The site on this target, a nuclear transport factor 2 family protein from Corallococcus, posed a problem of mixed chemistry. A binder had to cover greasy loop and strand residues while accommodating the polar and positively charged side chains of a neighboring helix. The structures and outcomes here are model predictions, and experiments might show something different.

Target sequence: MDIVMASASQNSLARPTIRRYHWQHQRWKHPRGAGMSTLSAEGVTPSLAHQIQALTDRQALTELVGRLDLLLDEKRFDDLRSVYTEDVVADFPMSVGRVQGVDVLAGFARQRMTKFWRTQHSSTNILIELEGDRATVLANRFSIHVHQEGRPQSHLDAGIAHRFQAVRTPQGWRFSRIEAEVLWTSGEPGSH

Starting binder, a 63-residue minibinder: NDDDEEDKKEMELLVRKFKAIIRAEGRDEPTPEELQSFVLYLQYEFAVDEPEILEMVKKIFAE

Co-folded model of the target and the binder:
Amino acid sequence: MDIVMASASQNSLARPTIRRYHWQHQRWKHPRGAGMSTLSAEGVTPSLAHQIQALTDRQALTELVGRLDLLLDEKRFDDLRSVYTEDVVADFPMSVGRVQGVDVLAGFARQRMTKFWRTQHSSTNILIELEGDRATVLANRFSIHVHQEGRPQSHLDAGIAHRFQAVRTPQGWRFSRIEAEVLWTSGEPGSH
Amino acid sequence: NDDDEEDKKEMELLVRKFKAIIRAEGRDEPTPEELQSFVLYLQYEFAVDEPEILEMVKKIFAE
Repeated sequence: MDIVMASASQNSLARPTIRRYHWQHQRWKHPRGAGMSTLSAEGVTPSLAHQIQALTDRQALTELVGRLDLLLDEKRFDDLRSVYTEDVVADFPMSVGRVQGVDVLAGFARQRMTKFWRTQHSSTNILIELEGDRATVLANRFSIHVHQEGRPQSHLDAGIAHRFQAVRTPQGWRFSRIEAEVLWTSGEPGSH
Repeated sequence: NDDDEEDKKEMELLVRKFKAIIRAEGRDEPTPEELQSFVLYLQYEFAVDEPEILEMVKKIFAE
């Protein structure tokens, strides 16, 4: 911890690239979060068909977040292409863990998730900015990882902030980019 | 445990990438917030205790 305790005032340092992923400054660029509506204040009323499409898109995107969490918990890594584009990019803090490609990302997930007997990924606080065939999706994820069957008291937990980019494809909505920041961890790291 | 050794090598590579990013920005050390975020990432990805991570970070940054 000497590095952390010895750090200078942030006013005296060059702006770090790593901090651009901070939740408050990186995740929400529009001024209003209420409803995440795309309706214009200037009196252009979307047709009923457009309004229904927007509602169904928001529902599909919400379900896409839930499907990702379910696939991880069920360890169905080959099915991640049902939630990701072929060329998906996952970007972790400081870009040190950046990966590209659905098969690469699935391999990464398999390597990590199979260390646990059981996991539960739960995403909430889902906010969607829908713009035609593209969307930005924010979610908070709480993850519980139980190391061994019969020992539920031995687990590692994490709170994670997600920012997804999504695109509409002929097969439905898919995430094309995932940015994640681990906000906290708690519990036992485990011995693998 | 080949998985443990491979995880340790992968974790070391990530620490070296972290150092390289900091040094490319003309700085010797990360801010406390940057270090905390990086440590949390490694704890999550590798399920490893914080003191082990910090010892590796200290060693590599001192090189």

The binder met the target mainly through its first two helices. Each candidate was compared with the working design, the best so far. Swapped residues always belong to the binder, and the partners they touch to the target.

## Candidate 1: position 45

Glu45 to Met removed a second-helix salt bridge to the target's Arg112. The candidate outperformed the start in silico and became the working design. Methionine packed against the same arginine in a shifted pose, although binder Ala47 lost the target's Pro189. Arginine has a hydrocarbon stem, and nonpolar packing probably suited this spot better than pairing charges.

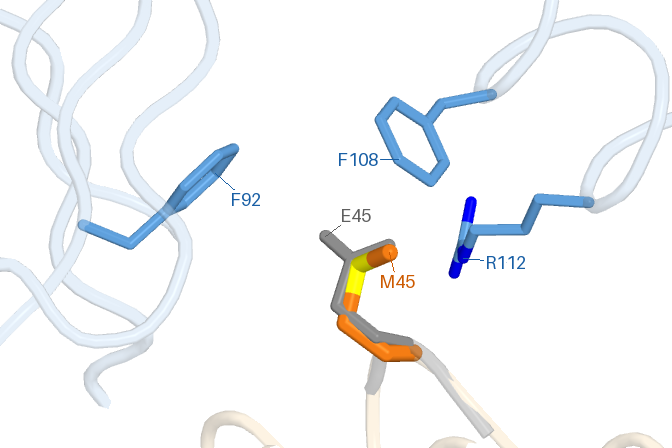
Glu45 to Met with target Phe92, Phe108 and Arg112, showing the old side chain in gray, the new in orange and the target's residues in blue. These views use one predicted model apiece and draw its polar contacts as dashes; the text follows the consensus of the predictions, so the two can differ.

## Candidate 2: position 17

Lys17 to Leu changed a first-helix residue that grazed the target's loop residue Val96. It was predicted to bind worse. Leucine did pack against Val96 as the pose shifted, so the contacts left the loss unexplained.

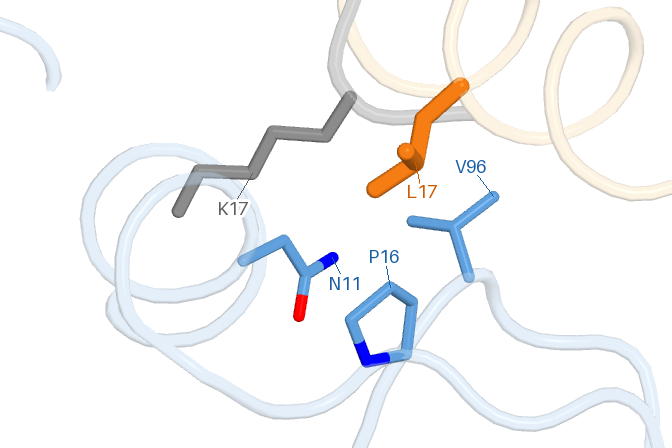
Lys17 to Leu with target Asn11, Pro16 and Val96.

## Candidate 3: positions 7, 10 and 46

Asp7 to His, Glu10 to Arg and Phe46 to Tyr came together. Asp7 had formed a salt bridge with Lys115, Glu10 had hydrogen-bonded to Gln111, and Phe46 had brushed Lys115. The set was computed to be unfavorable. Both polar links dwindled to glancing contacts, Tyr46 found no steady partner, and binder Leu14 lost Val96. Removing acids beside a positively charged helix may have contributed.

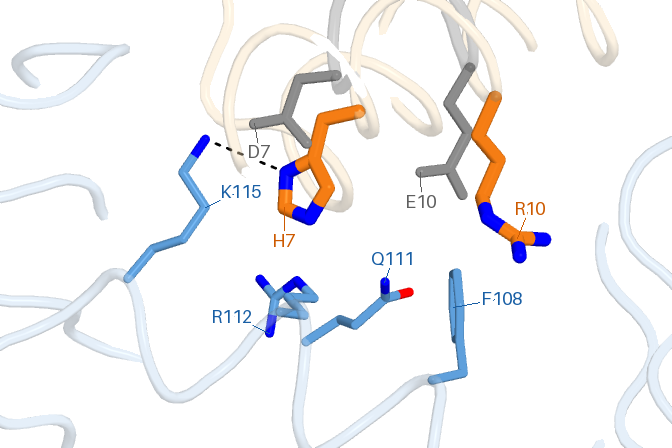
Asp7 to His and Glu10 to Arg with target Phe108, Gln111, Arg112 and Lys115.

## Candidate 4: position 55

Glu55 to Lys reversed a third-helix charge with no steady target contact. Predicted binding was essentially unchanged, and the swap was not kept. Lysine also lacked a partner, which probably explained the indifference, though the pose shifted and binder Ile21 lost Val96.

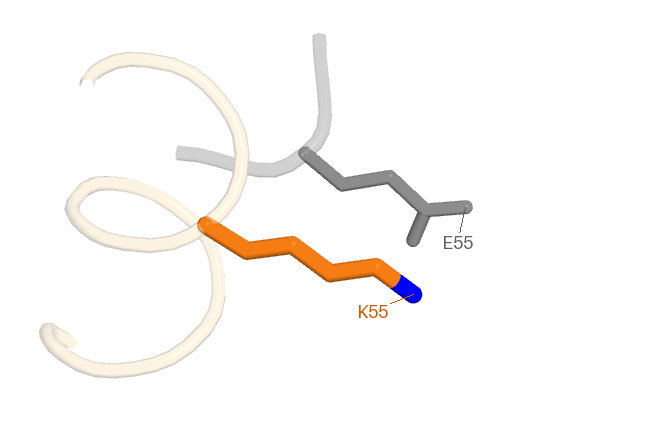
Glu55 to Lys, with no target residue near enough to draw.

## Candidate 5: positions 25, 44 and 49

This candidate combined Glu25 to Asp, Tyr44 to Glu and Asp49 to Glu. Glu25 had skimmed Pro16, and Asp49 had rested on Pro189. Tyr44 had packed against Arg112 and the strand residues His145, Ala158, Ile160 and Val182, with a backbone hydrogen bond to Arg112. The candidate underperformed badly in silico and could not be placed reliably. Putting a charge into the ring's largely nonpolar seat was the likeliest cause, though it was not tested alone.

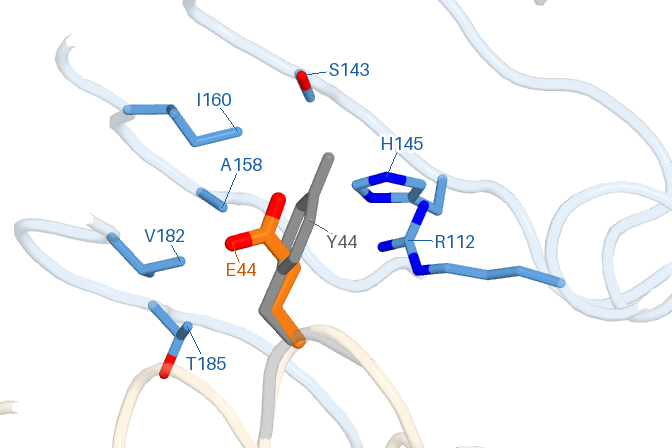
Tyr44 to Glu, laid onto the earlier pose, with target Arg112, His145, Ala158, Ile160 and Val182.

## Candidate 6: position 43

Gln43 to Ile gave up a second-helix hydrogen bond to the target's Thr185. It was predicted to bind better and joined Met45 in the working design. Isoleucine packed against Thr185 and Pro189, whose methyl group and ring plausibly favored a nonpolar neighbor. In the shifted pose, binder Ala47 lost a backbone hydrogen bond to Gly190, and binder Asp49 loosened from Pro189.

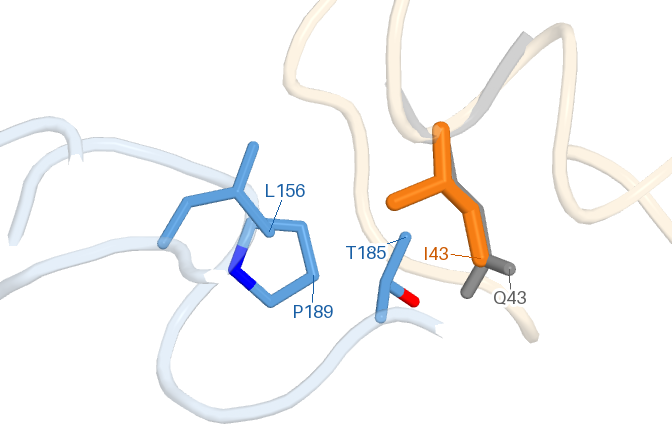
Gln43 to Ile with target Leu156, Thr185 and Pro189.

## Candidate 7: position 49

Asp49 to Ser shortened a loop residue lying lightly against Pro189, Gly190 and His192. The computed effect was neutral, so aspartate stayed. Serine packed on Pro189 and binder Ala47 regained its bond to Gly190, but binder Ile43 lost Pro189. The gains and loss may have cancelled.

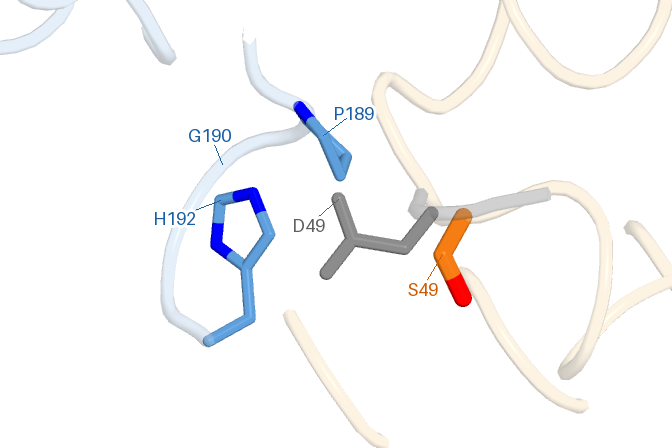
Asp49 to Ser with target Pro189, Gly190 and His192.

## Candidate 8: positions 40, 41 and 44

Leu40 to Phe, Tyr41 to Pro and Tyr44 to His all fell in the second helix. Leu40 had packed on Val182, Trp184 and Thr185, Tyr41 on Phe92, and Tyr44 on Arg112 and the strands. The combination was computed to be highly unfavorable, with no trustworthy pose. Proline could have broken the helix, and either other swap could have spoiled the fit.

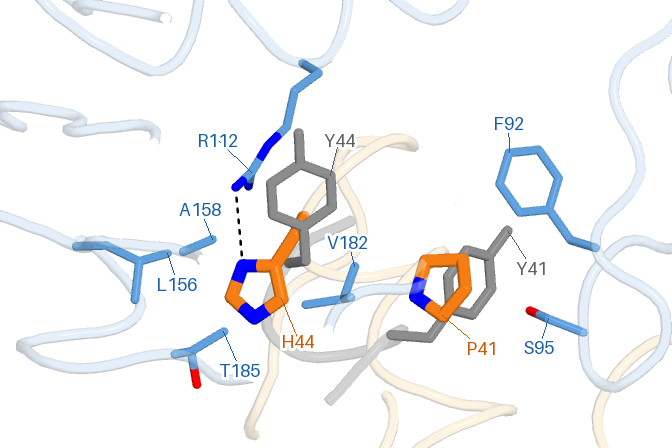
Tyr44 to His and Tyr41 to Pro with target Phe92, Arg112, Ala158 and Val182.

## Candidate 9: position 10

Glu10 to Gln neutralized the binder's hydrogen-bond partner for Gln111. Predicted binding was far worse. The binder took a different pose, with Gln10 just reaching Ser95. Glutamine can also hydrogen-bond, so local chemistry hardly explained such a large change.

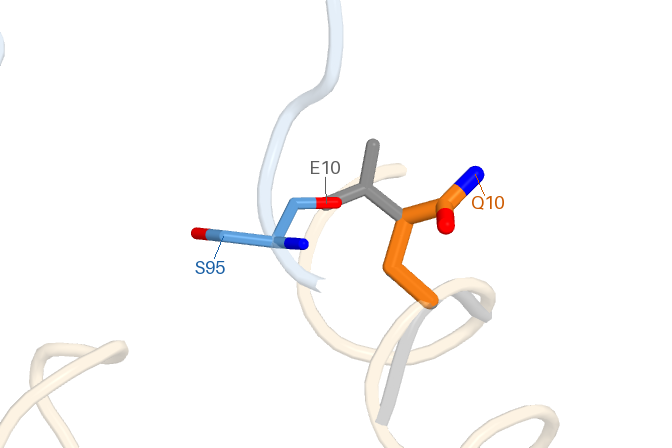
Glu10 to Gln near target Ser95, with the old binder laid onto the new pose.

## Candidate 10: position 34

Glu34 to Leu replaced a second-helix acid at the fringe of Ile18 and Met94. It underperformed severely in silico. No dependable pose emerged, and those nonpolar neighbors offered no explanation.

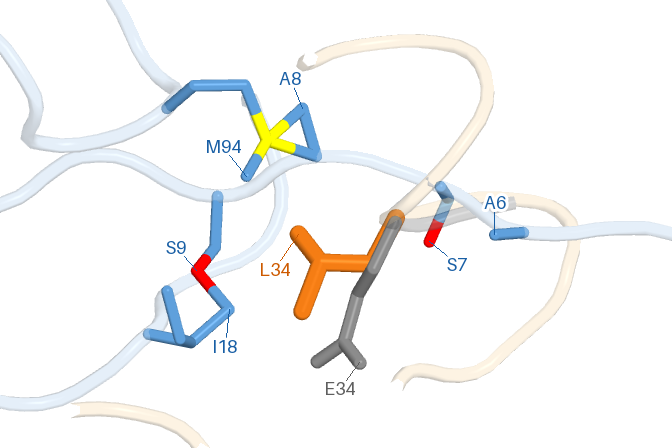
Glu34 to Leu, laid onto the earlier pose, with target Ile18 and Met94.

## Candidate 11: position 36

Gln36 to Leu altered a second-helix residue without a steady partner. The swap was computed to be strongly unfavorable. The binder docked differently, with leucine grazing Gly187 and Pro189. An exposed greasy side chain may have encouraged a competing arrangement.

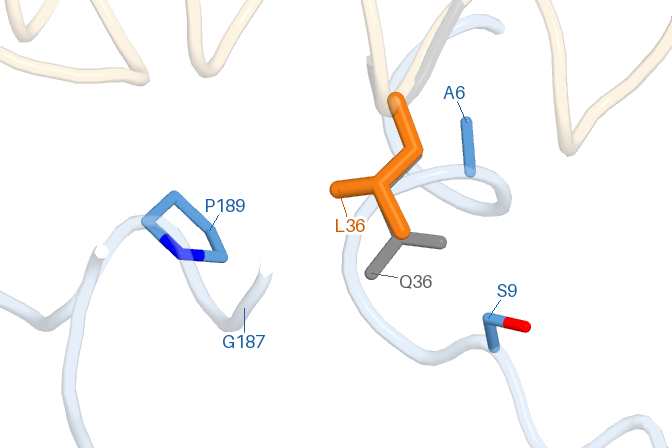
Gln36 to Leu near target Gly187 and Pro189, with the old binder laid onto the new pose.

## Candidate 12: positions 10, 36 and 41

Glu10 to Met, Gln36 to Asn and Tyr41 to Lys involved the Gln111 partner, the unengaged glutamine and the ring against Phe92. This candidate was predicted to bind much worse. In a different pose, Met10 brushed Ser95, Asn36 remained unengaged and Lys41 made a backbone hydrogen bond with Thr185. Losing the aromatic packing was one possible cause.

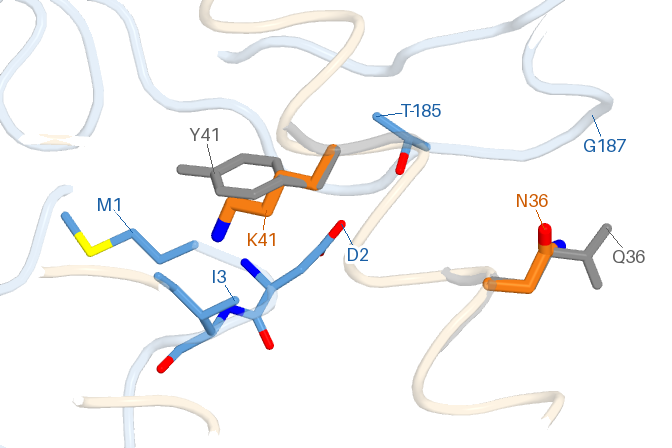
Tyr41 to Lys and Gln36 to Asn near target Thr185 and Gly187, with the old binder laid onto the new pose.

## Candidate 13: positions 21, 31 and 37

Ile21 to His, Thr31 to Trp and Ser37 to Ile were made together. Ile21 had packed on Thr17 and Ile18, Ser37 on Met94, and the loop residue Thr31 on nothing consistently. In silico, the set underperformed by a wide margin. Its placement was uncertain, perhaps through crowding or lost nonpolar packing.

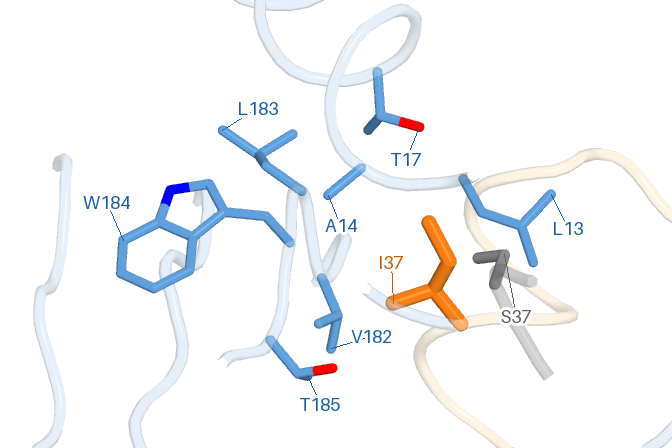
Ser37 to Ile with target residues including Thr17, Val182 and Trp184.

## Candidate 14: positions 10, 28 and 41

Glu10 to Gln, Asp28 to Gln and Tyr41 to Phe changed the Gln111 partner, an unengaged loop residue and the ring against Phe92. The trio was computed to be favorable, and all three entered the working design.

Gln10 kept the Gln111 hydrogen bond and packed on Asp2 and Val4, Gln28 had no steady partner, and Phe41 touched both Phe92 and Pro93. As the pose shifted, binder Leu13, Ile21 and Ile22 gained the target's Val4, Ser95 and Ile18, respectively. Shedding the hydroxyl may have suited the nonpolar loop, but no swap could take sole credit. Gln10 had fared poorly alone, so its effect evidently depended on its company.

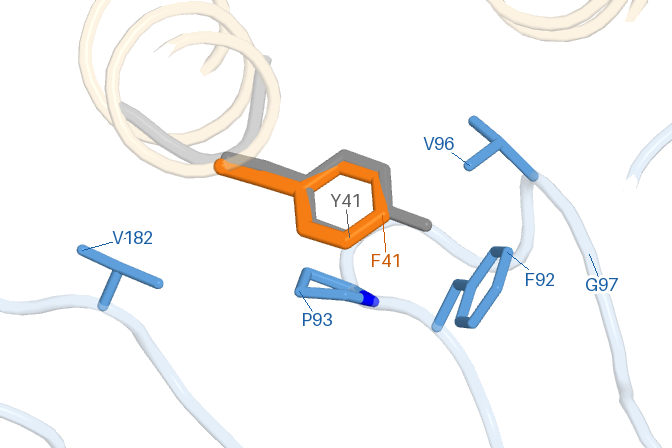
Tyr41 to Phe with target Phe92, Pro93 and Val96.

## Candidate 15: positions 17, 24 and 38

Lys17 to Leu came with Ala24 to Leu and Phe38 to Arg. Lys17 and Phe38 had both packed on Val96, while Ala24 had skimmed Pro16. Binding was predicted to be far worse, and no convincing pose was found. Arginine was probably a poor partner for valine, although Leu17 had already been unfavorable alone.

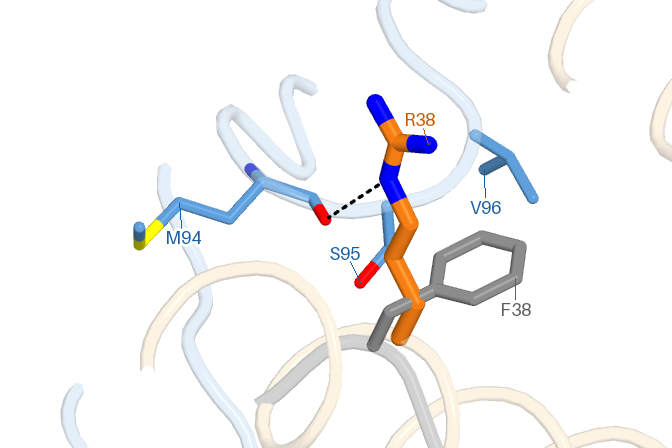
Phe38 to Arg with target Met94, Ser95 and Val96.

## Candidate 16: position 4

Asp4 to Pro changed a residue near the start of the first helix that had no steady target contact. The candidate underperformed sharply in silico. Proline made none either, yet the pose was different, possibly through an indirect effect on the helix.

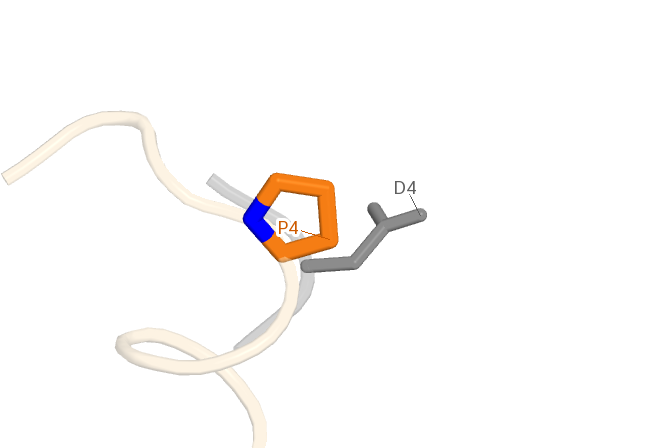
Asp4 to Pro, with the old binder laid onto the new pose and no target residue near enough to draw.

## Candidate 17: positions 17, 24 and 41

Lys17 to Leu, Ala24 to Phe and Phe41 to Met replaced residues touching Val96, Pro16 (faintly) and the Phe92–Pro93 pair, respectively. The result was computed to be unfavorable. Leu17 only grazed Val96 and Gly97, Phe24 had no steady partner, and Met41 traded Pro93 for Val96. Binder Leu13, Phe18 and Ile21 also lost contacts as the pose shifted, suggesting a looser first helix.

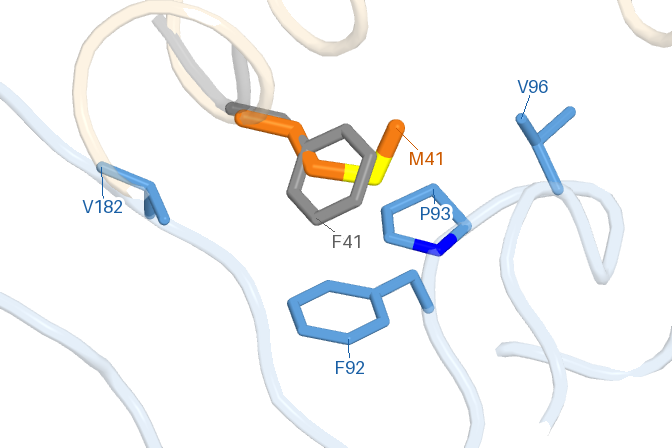
Phe41 to Met with target Phe92, Pro93, Val96 and Val182.

## The resulting design

Candidate 14 was the best overall, carrying Glu10 to Gln, Asp28 to Gln, Tyr41 to Phe, Gln43 to Ile and Glu45 to Met. It was predicted to bind far better than the start, with a confidently modelled interface.

Final sequence: NDDDEEDKKQMELLVRKFKAIIRAEGRQEPTPEELQSFVLFLIYMFAVDEPEILEMVKKIFAE

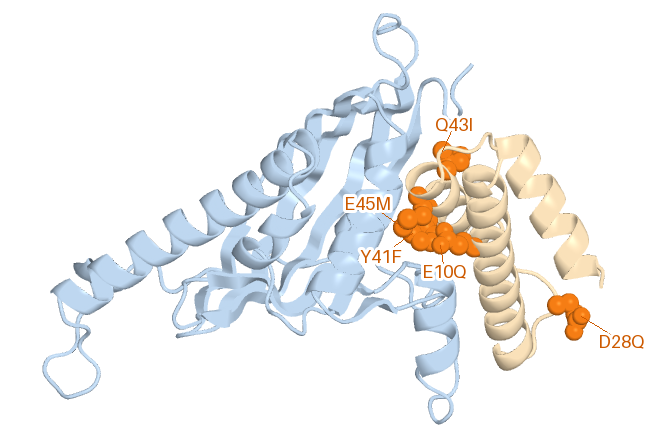
The final complex, with the target in pale blue, the binder in pale orange and the changed side chains as orange spheres.

## What the target wanted

The predictions favored a largely nonpolar second helix on the binder. Tyr44 lay across the target's strands, Phe41 met Phe92 and Pro93, and Leu40 covered Val182 and Trp184. Nonpolar residues beat polar ones at binder positions 43 and 45, where isoleucine met Thr185 and Pro189 and methionine ended up against Phe92.

Binder Leu14, Phe18, Ile21 and Phe38 supplied greasy packing around the target's Val96, joined by Lys17. At the polar edge, the favored design kept Asp7 paired with the target's Lys115 and a hydrogen-bonding side chain at position 10 facing Gln111.

The predictions discouraged adding grease indiscriminately, since leucine at binder positions 17, 34 and 36 was unfavorable on its own, as was proline at position 4. They also argued against replacing the rings at 38, 41 and 44 with charged or nonaromatic residues, although that evidence came only from combined swaps.